Mutational refinement of a minibinder against a MORN repeat variant

The starting design was a 77-residue minibinder that laid two helices across the strands and loops of a MORN repeat variant from Deltaproteobacteria bacterium ADurb.Bin135. All structures and binding effects described here came from computation rather than experiment.

Target: MIKAIFISFTLTGIFFSSSLFAETRIYDNNYKLKYRIKEDGRIYDKDYKPKGRIEDIRIYDENYNLKYRIDGDKIYDKNYNLKNRIDGDKIYDKNYNLKGRIEKKR

Starting design: SEKEKKIKELEKQIKALKKERDKLEKKLDSLFAKEKKSSGAEKRTVKQQILVVPEQYDQVEDQLEEAYEELEEVKAQ

Structure prediction before any mutation:
Amino acid sequence: MIKAIFISFTLTGIFFSSSLFAETRIYDNNYKLKYRIKEDGRIYDKDYKPKGRIEDIRIYDENYNLKYRIDGDKIYDKNYNLKNRIDGDKIYDKNYNLKGRIEKKR
Amino acid sequence: SEKEKKIKELEKQIKALKKERDKLEKKLDSLFAKEKKSSGAEKRTVKQQILVVPEQYDQVEDQLEEAYEELEEVKAQ
Repeated sequence: MIKAIFISFTLTGIFFSSSLFAETRIYDNNYKLKYRIKEDGRIYDKDYKPKGRIEDIRIYDENYNLKYRIDGDKIYDKNYNLKNRIDGDKIYDKNYNLKGRIEKKR
Repeated sequence: SEKEKKIKELEKQIKALKKERDKLEKKLDSLFAKEKKSSGAEKRTVKQQILVVPEQYDQVEDQLEEAYEELEEVKAQ
């Protein structure tokens, strides 16, 4: 129960922008912005160019092609290969190497 | 029109902010490279700079967000 609540909260933090956040920002290991995710699920690059969208547990590119699937704290590609793990505000690859950070803006 | 003037002003502001962000990104690249090569007092100085530059970067990103939101609002008028 408690572990499931933690995982659900982490997913909610990625998918559901609250009214207190204008966007969620994804940074790389060198503190450079990679993506901006708006409250309605639209994904932009650092220059506000469209890159895709999140709908429920699916991440699509700008042409509405499925790119990734989200399952708990894990992100898979369209072929179910594990790509990333999310732990709190940190993004890891499948081998637990830190790849980026998540910051929710208000 | 006044709308077109405001849009042009915001686009100029956004361009300037992107240039500032590019400078900060290059500074971060340089600082991380120096940190790997340095030791002693130099390494401590570089580490302090690495703590400051991300804060400046985040402030520029906040200003970009505000400018793009205002631009979208003006275009919708």

Residues belong to the binder unless marked as the target's. On helix 1, K18 and R21 met target D47, while E25 and D29 paired with target lysines. On helix 2, D58, E61, D62, E65 and E69 faced basic target residues. F32, P54 and Y57 covered the target stretch from N30 to L33. Each round mutated the best design so far, the incumbent.

1. F32->N replaced a ring resting against target N30 and Y31, and D58->W removed an acid bonded to target R25, Y27 and K105. Predicted binding was reduced. The variant could not be placed reliably, perhaps because aromatic packing and charge pairing were lost together.

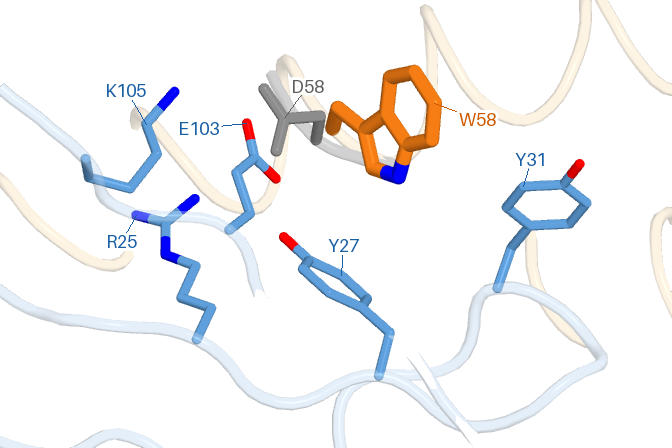
D58->W overlaid on the earlier pose near target R25, Y27 and K105, with the old side chain gray, the new orange and target residues blue. Dashes in these pictures mark polar contacts in a single prediction; only those that persist from model to model count as bonds in the text.

2. D29->F and E65->D altered the salt-bridge partners of target K32 and R25, respectively. The modelled interface deteriorated, and its geometry became uncertain. Phenylalanine cannot form a salt bridge, and aspartate may have been too short.

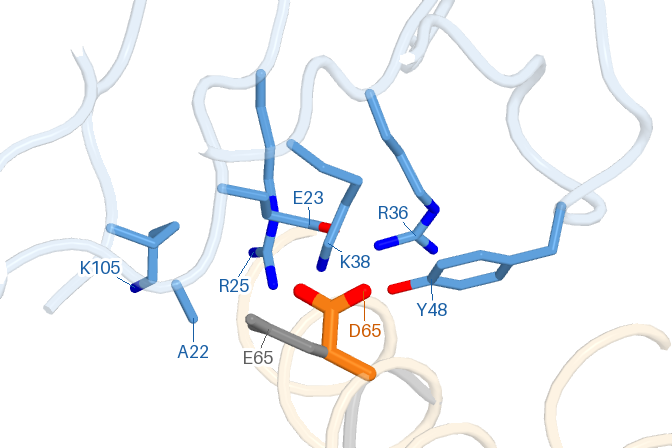
E65->D overlaid on the earlier pose near target E23 and R25.

3. E61->D shortened a residue contacting target R25, L33 and R36, while Y68->M removed a ring meeting target D47 and Y48. Predicted binding fell. No dependable pose showed whether reach or ring packing mattered more.

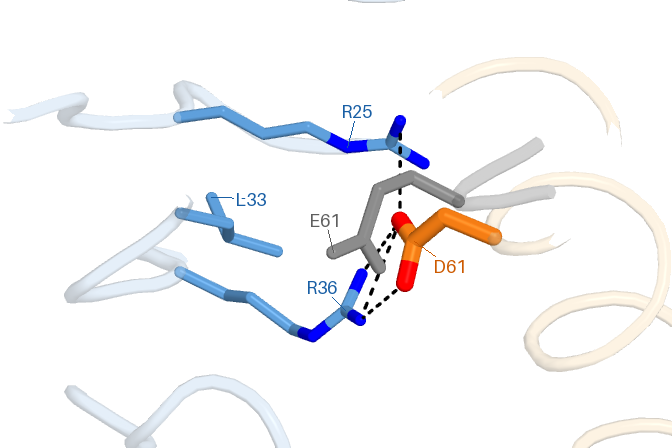
E61->D beside target R25, L33 and R36.

4. E25->W and E65->L put hydrophobic residues in place of acids paired with target K46 and R25, respectively. The modelled interface deteriorated sharply. Placement was unresolved, plausibly for want of those charge pairs.

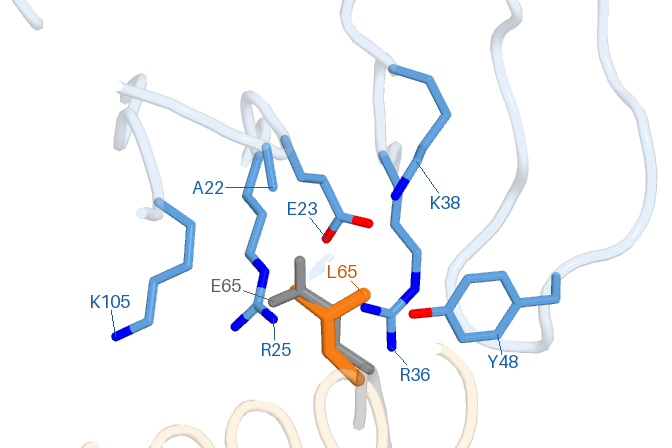
E65->L near target E23, R25 and K38.

5. K47->H changed a residue without a stable partner, and E61->V removed the acid that bridged to target R36 and lay against target L33. Predicted binding improved, and the variant became the incumbent. H47 remained unengaged and V61 only grazed target R25 and L33, but E65 now paired with target R36, and D29 gained contacts with target N30 and K32. Since the variant carrying aspartate at 61 had fared worse, a small nonpolar residue may suit this site, although neither mutation was tested alone.

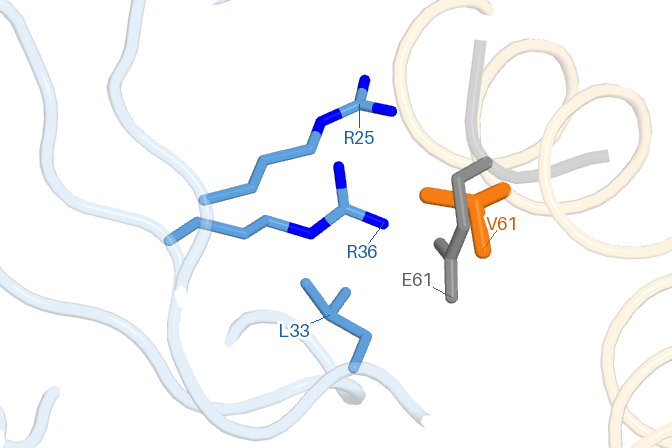
E61->V beside target R25, L33 and R36.

6. K18->R exchanged the base paired with target D47, and E25->Q neutralized the partner of target K46. Predicted binding was greatly reduced, with no reliable pose. Glutamine preserves size, so lost charge was a possible cause, as was the bulkier arginine.

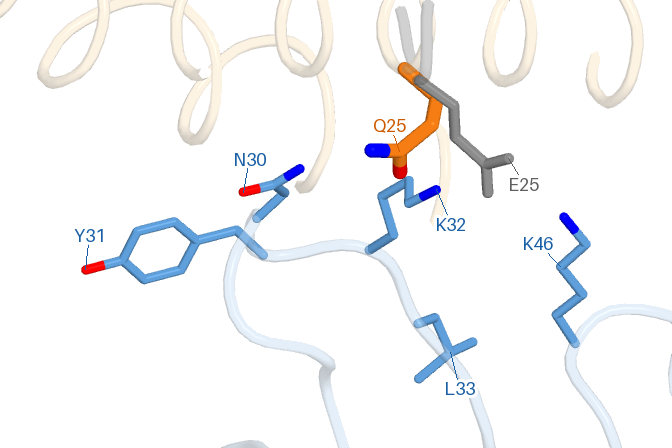
E25->Q overlaid on the earlier pose near target K32 and K46.

7. D62->A removed the acid bridging target R25 and K105, while E72->Y enlarged a residue that brushed target Y48. The modelled interface deteriorated. Y72 settled against target Y48, but A62 held no contact and D58 lost its hydrogen bond to target Y27. The added packing apparently did not repay the polar losses.

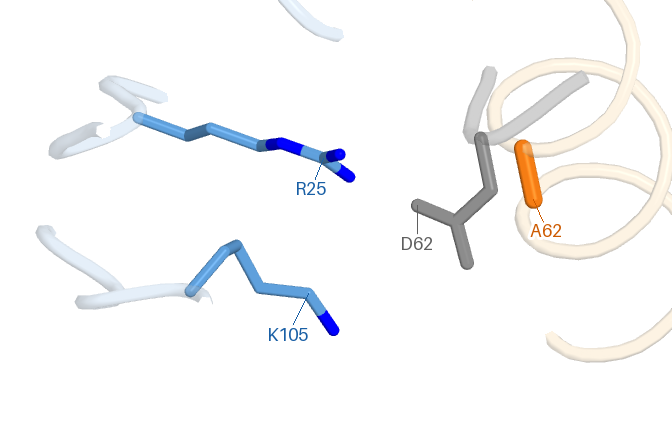
D62->A with target R25 and K105.

8. E25->Y replaced the acid touching target K32 and K46, and Y57->L replaced a tyrosine that lay on target K32 and L33 and hydrogen-bonded to the latter's backbone. Predicted binding dropped steeply. The new contacts were indeterminate, but leucine's side chain could not have supplied that bond.

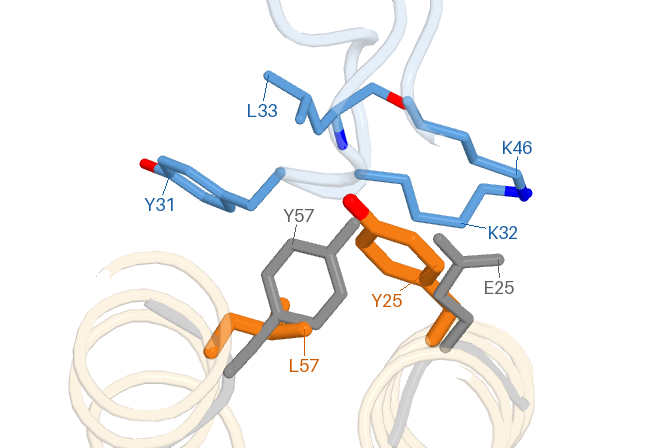
E25->Y and Y57->L overlaid on the earlier pose near target K32, L33 and K46.

9. D58->G removed an acid hydrogen-bonded to target Y27 and close to target E103, while Q59->V changed a residue with no lasting contact. The modelled interface improved, and both mutations were carried forward. Neither new residue engaged the target. Relief of repulsion from target E103 may have helped; tryptophan had also removed that charge in round 1, but with added bulk and alongside F32->N.

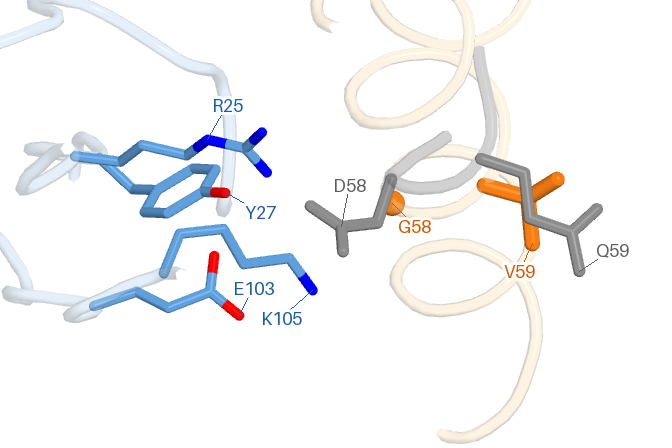
D58->G and Q59->V with target R25, Y27, E103 and K105.

10. K18->H altered the salt-bridge partner of target D47, and Y57->L again removed the tyrosine bonded to the backbone of target L33. Predicted binding was much reduced, and no clear pose emerged. A second setback involving leucine suggested, without proving, a need for tyrosine.

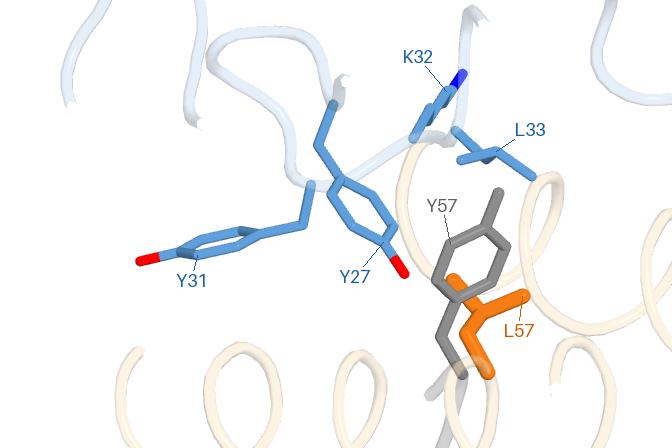
Y57->L among target Y27, K32 and L33.

11. K18->H, opposite target D47, was combined with P54->N, where proline rested on target Y31. The modelled interface deteriorated severely, leaving the arrangement uncertain. Mostly neutral histidine may have weakened the charge pair, and polar asparagine may have suited the ring poorly.

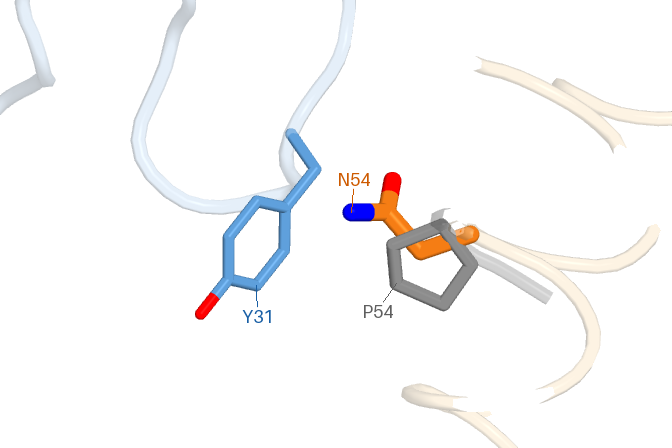
P54->N overlaid on the earlier pose beside target Y31.

12. E65->R reversed a charge then paired with target R36 and K38, and E72->R reversed one with no steady partner. A large reduction in predicted binding followed. The binder found no definite position, probably because this basic surface repelled the arginines.

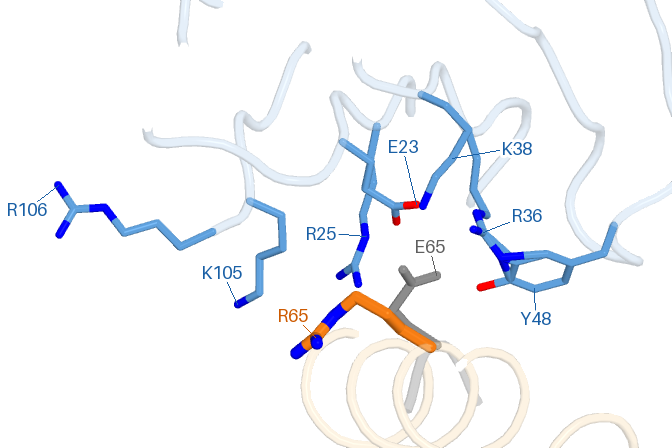
E65->R overlaid on the earlier pose near target R25, R36 and K38.

13. E25->M removed the charge facing target K46, while F32->Y added a hydroxyl to the ring against target N30 and Y31. Predicted binding fell markedly. Without a trustworthy pose, the lost salt bridge could not be distinguished from possible crowding by the hydroxyl.

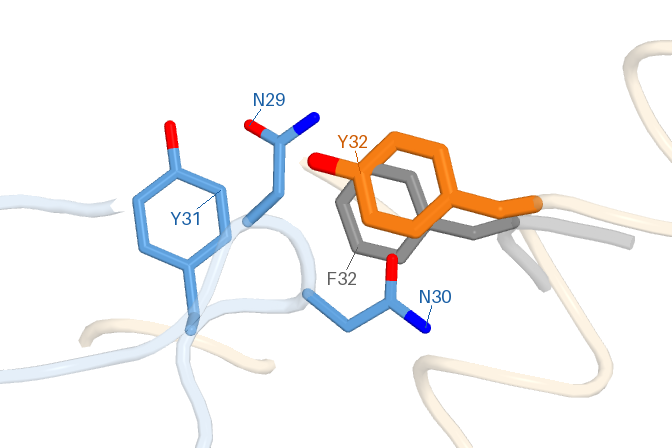
F32->Y overlaid on the earlier pose near target N29, N30 and Y31.

14. E25->Y and P54->K changed the partners of target K46 and Y31, respectively. The modelled interface became far worse and its contacts were unresolved. Both mutations made the binder more positive, which likely disfavored a lysine-rich target.

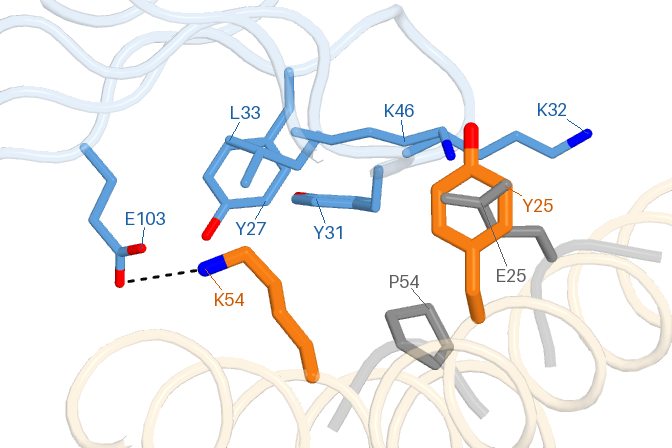
E25->Y and P54->K with target Y31, K32 and K46.

15. E25->F placed a ring where the acid met target K32 and K46, and F32->L removed the ring against target N30 and Y31. Predicted binding was strongly reduced, with placement again doubtful. Hydrophobic bulk seemed no substitute for charge at 25, though leucine may have contributed.

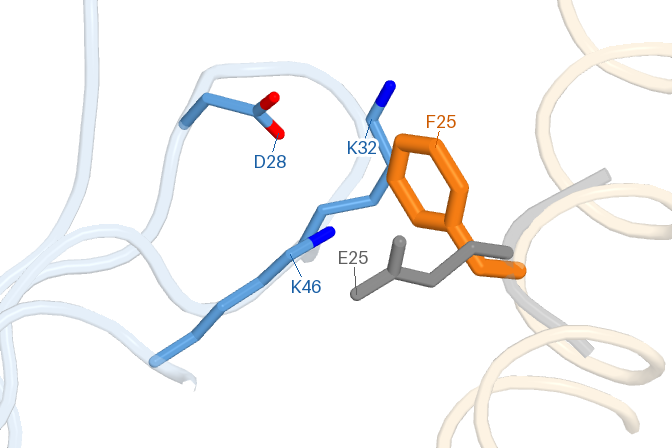
E25->F overlaid on the earlier pose near target D28, K32 and K46.

16. E25->Q neutralized the partner of target K46, and E65->L that of target R36 and K38. The modelled interface deteriorated greatly and yielded no credible pose. As in round 4, removing acids from both helices probably undermined charge complementarity.

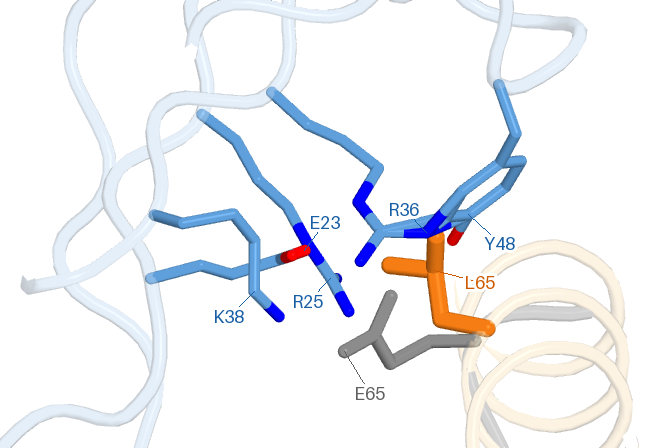
E65->L overlaid on the earlier pose near target R25, R36 and K38.

17. R21->Q replaced an arginine that paired with target D47 but also lay against positively charged target K46, bonding to its backbone; K27->Q changed a residue without steady contacts. Predicted binding improved, giving a new incumbent. Q21 only skimmed target L33 and K46, while D22 gained a salt bridge to the latter. Target R36 lost its pairing with E65 but bonded to the V61 backbone. Removing arginine may have eased repulsion and freed target K46 for D22, although K27->Q also lowered the positive charge.

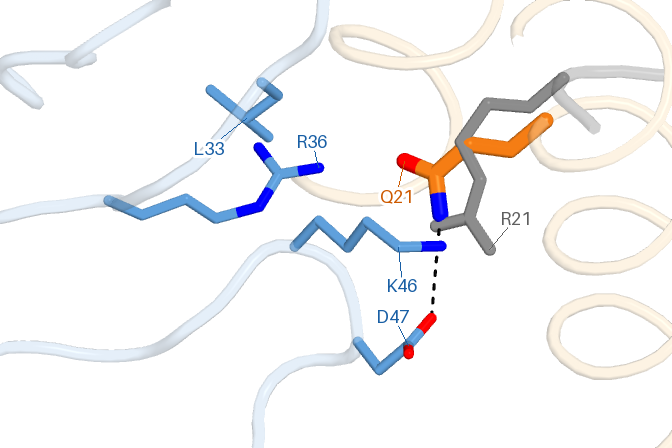
R21->Q with target L33, R36, K46 and D47.

18. F32->V and P54->H changed residues that both rested on target Y31. The modelled interface deteriorated. V32 still touched target N30 and Y31, while H54 lay against target Y27 and Y31 and bonded to the latter's backbone. K18, I50 and E72 gained contacts, whereas V61 lost its bond to target R36. These contacts did not readily explain the decline.

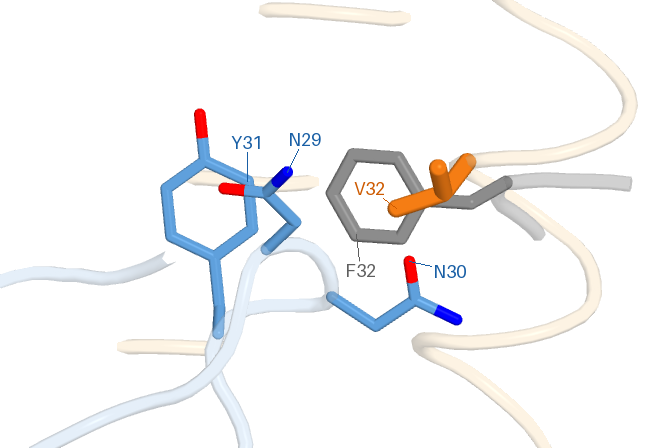
F32->V beside target N29, N30 and Y31.

The best design came from round 17 and carried R21->Q, K27->Q, K47->H, D58->G, Q59->V and E61->V. Its interface was modelled with confidence, and predicted binding was greatly improved over the start.

Final design: SEKEKKIKELEKQIKALKKEQDKLEKQLDSLFAKEKKSSGAEKRTVHQQILVVPEQYGVVVDQLEEAYEELEEVKAQ

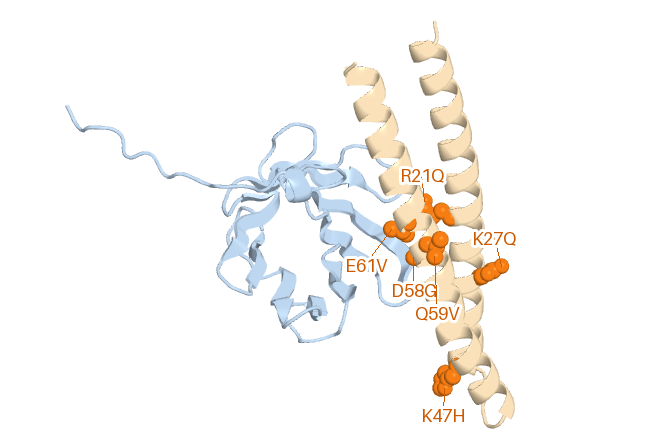
The final complex, with the target pale blue, the binder pale orange and side chains differing from the start as orange spheres.

Overall, the predictions favored acids facing the target's bases: D22 and E25 at target K46, D29 at target K32, and D62, E65 and E69 across target R25, K38 and K105. Every variant lacking E25 fared far worse, although each carried a second mutation. They also favored keeping the rings of F32 and P54 on target Y31, tyrosines at 57 and 68 against target L33 and Y48, and lysine at 18 beside target D47. Neutral residues appeared preferable at 21 and 58, where the originals approached like charges, as did compact valine at 61. Within the limits of paired mutations, the predictions argued against stripping the acids at 25, 29, 62 and 65, adding positive charge opposite the basic surface, or exchanging the residues that cover target N30 to L33.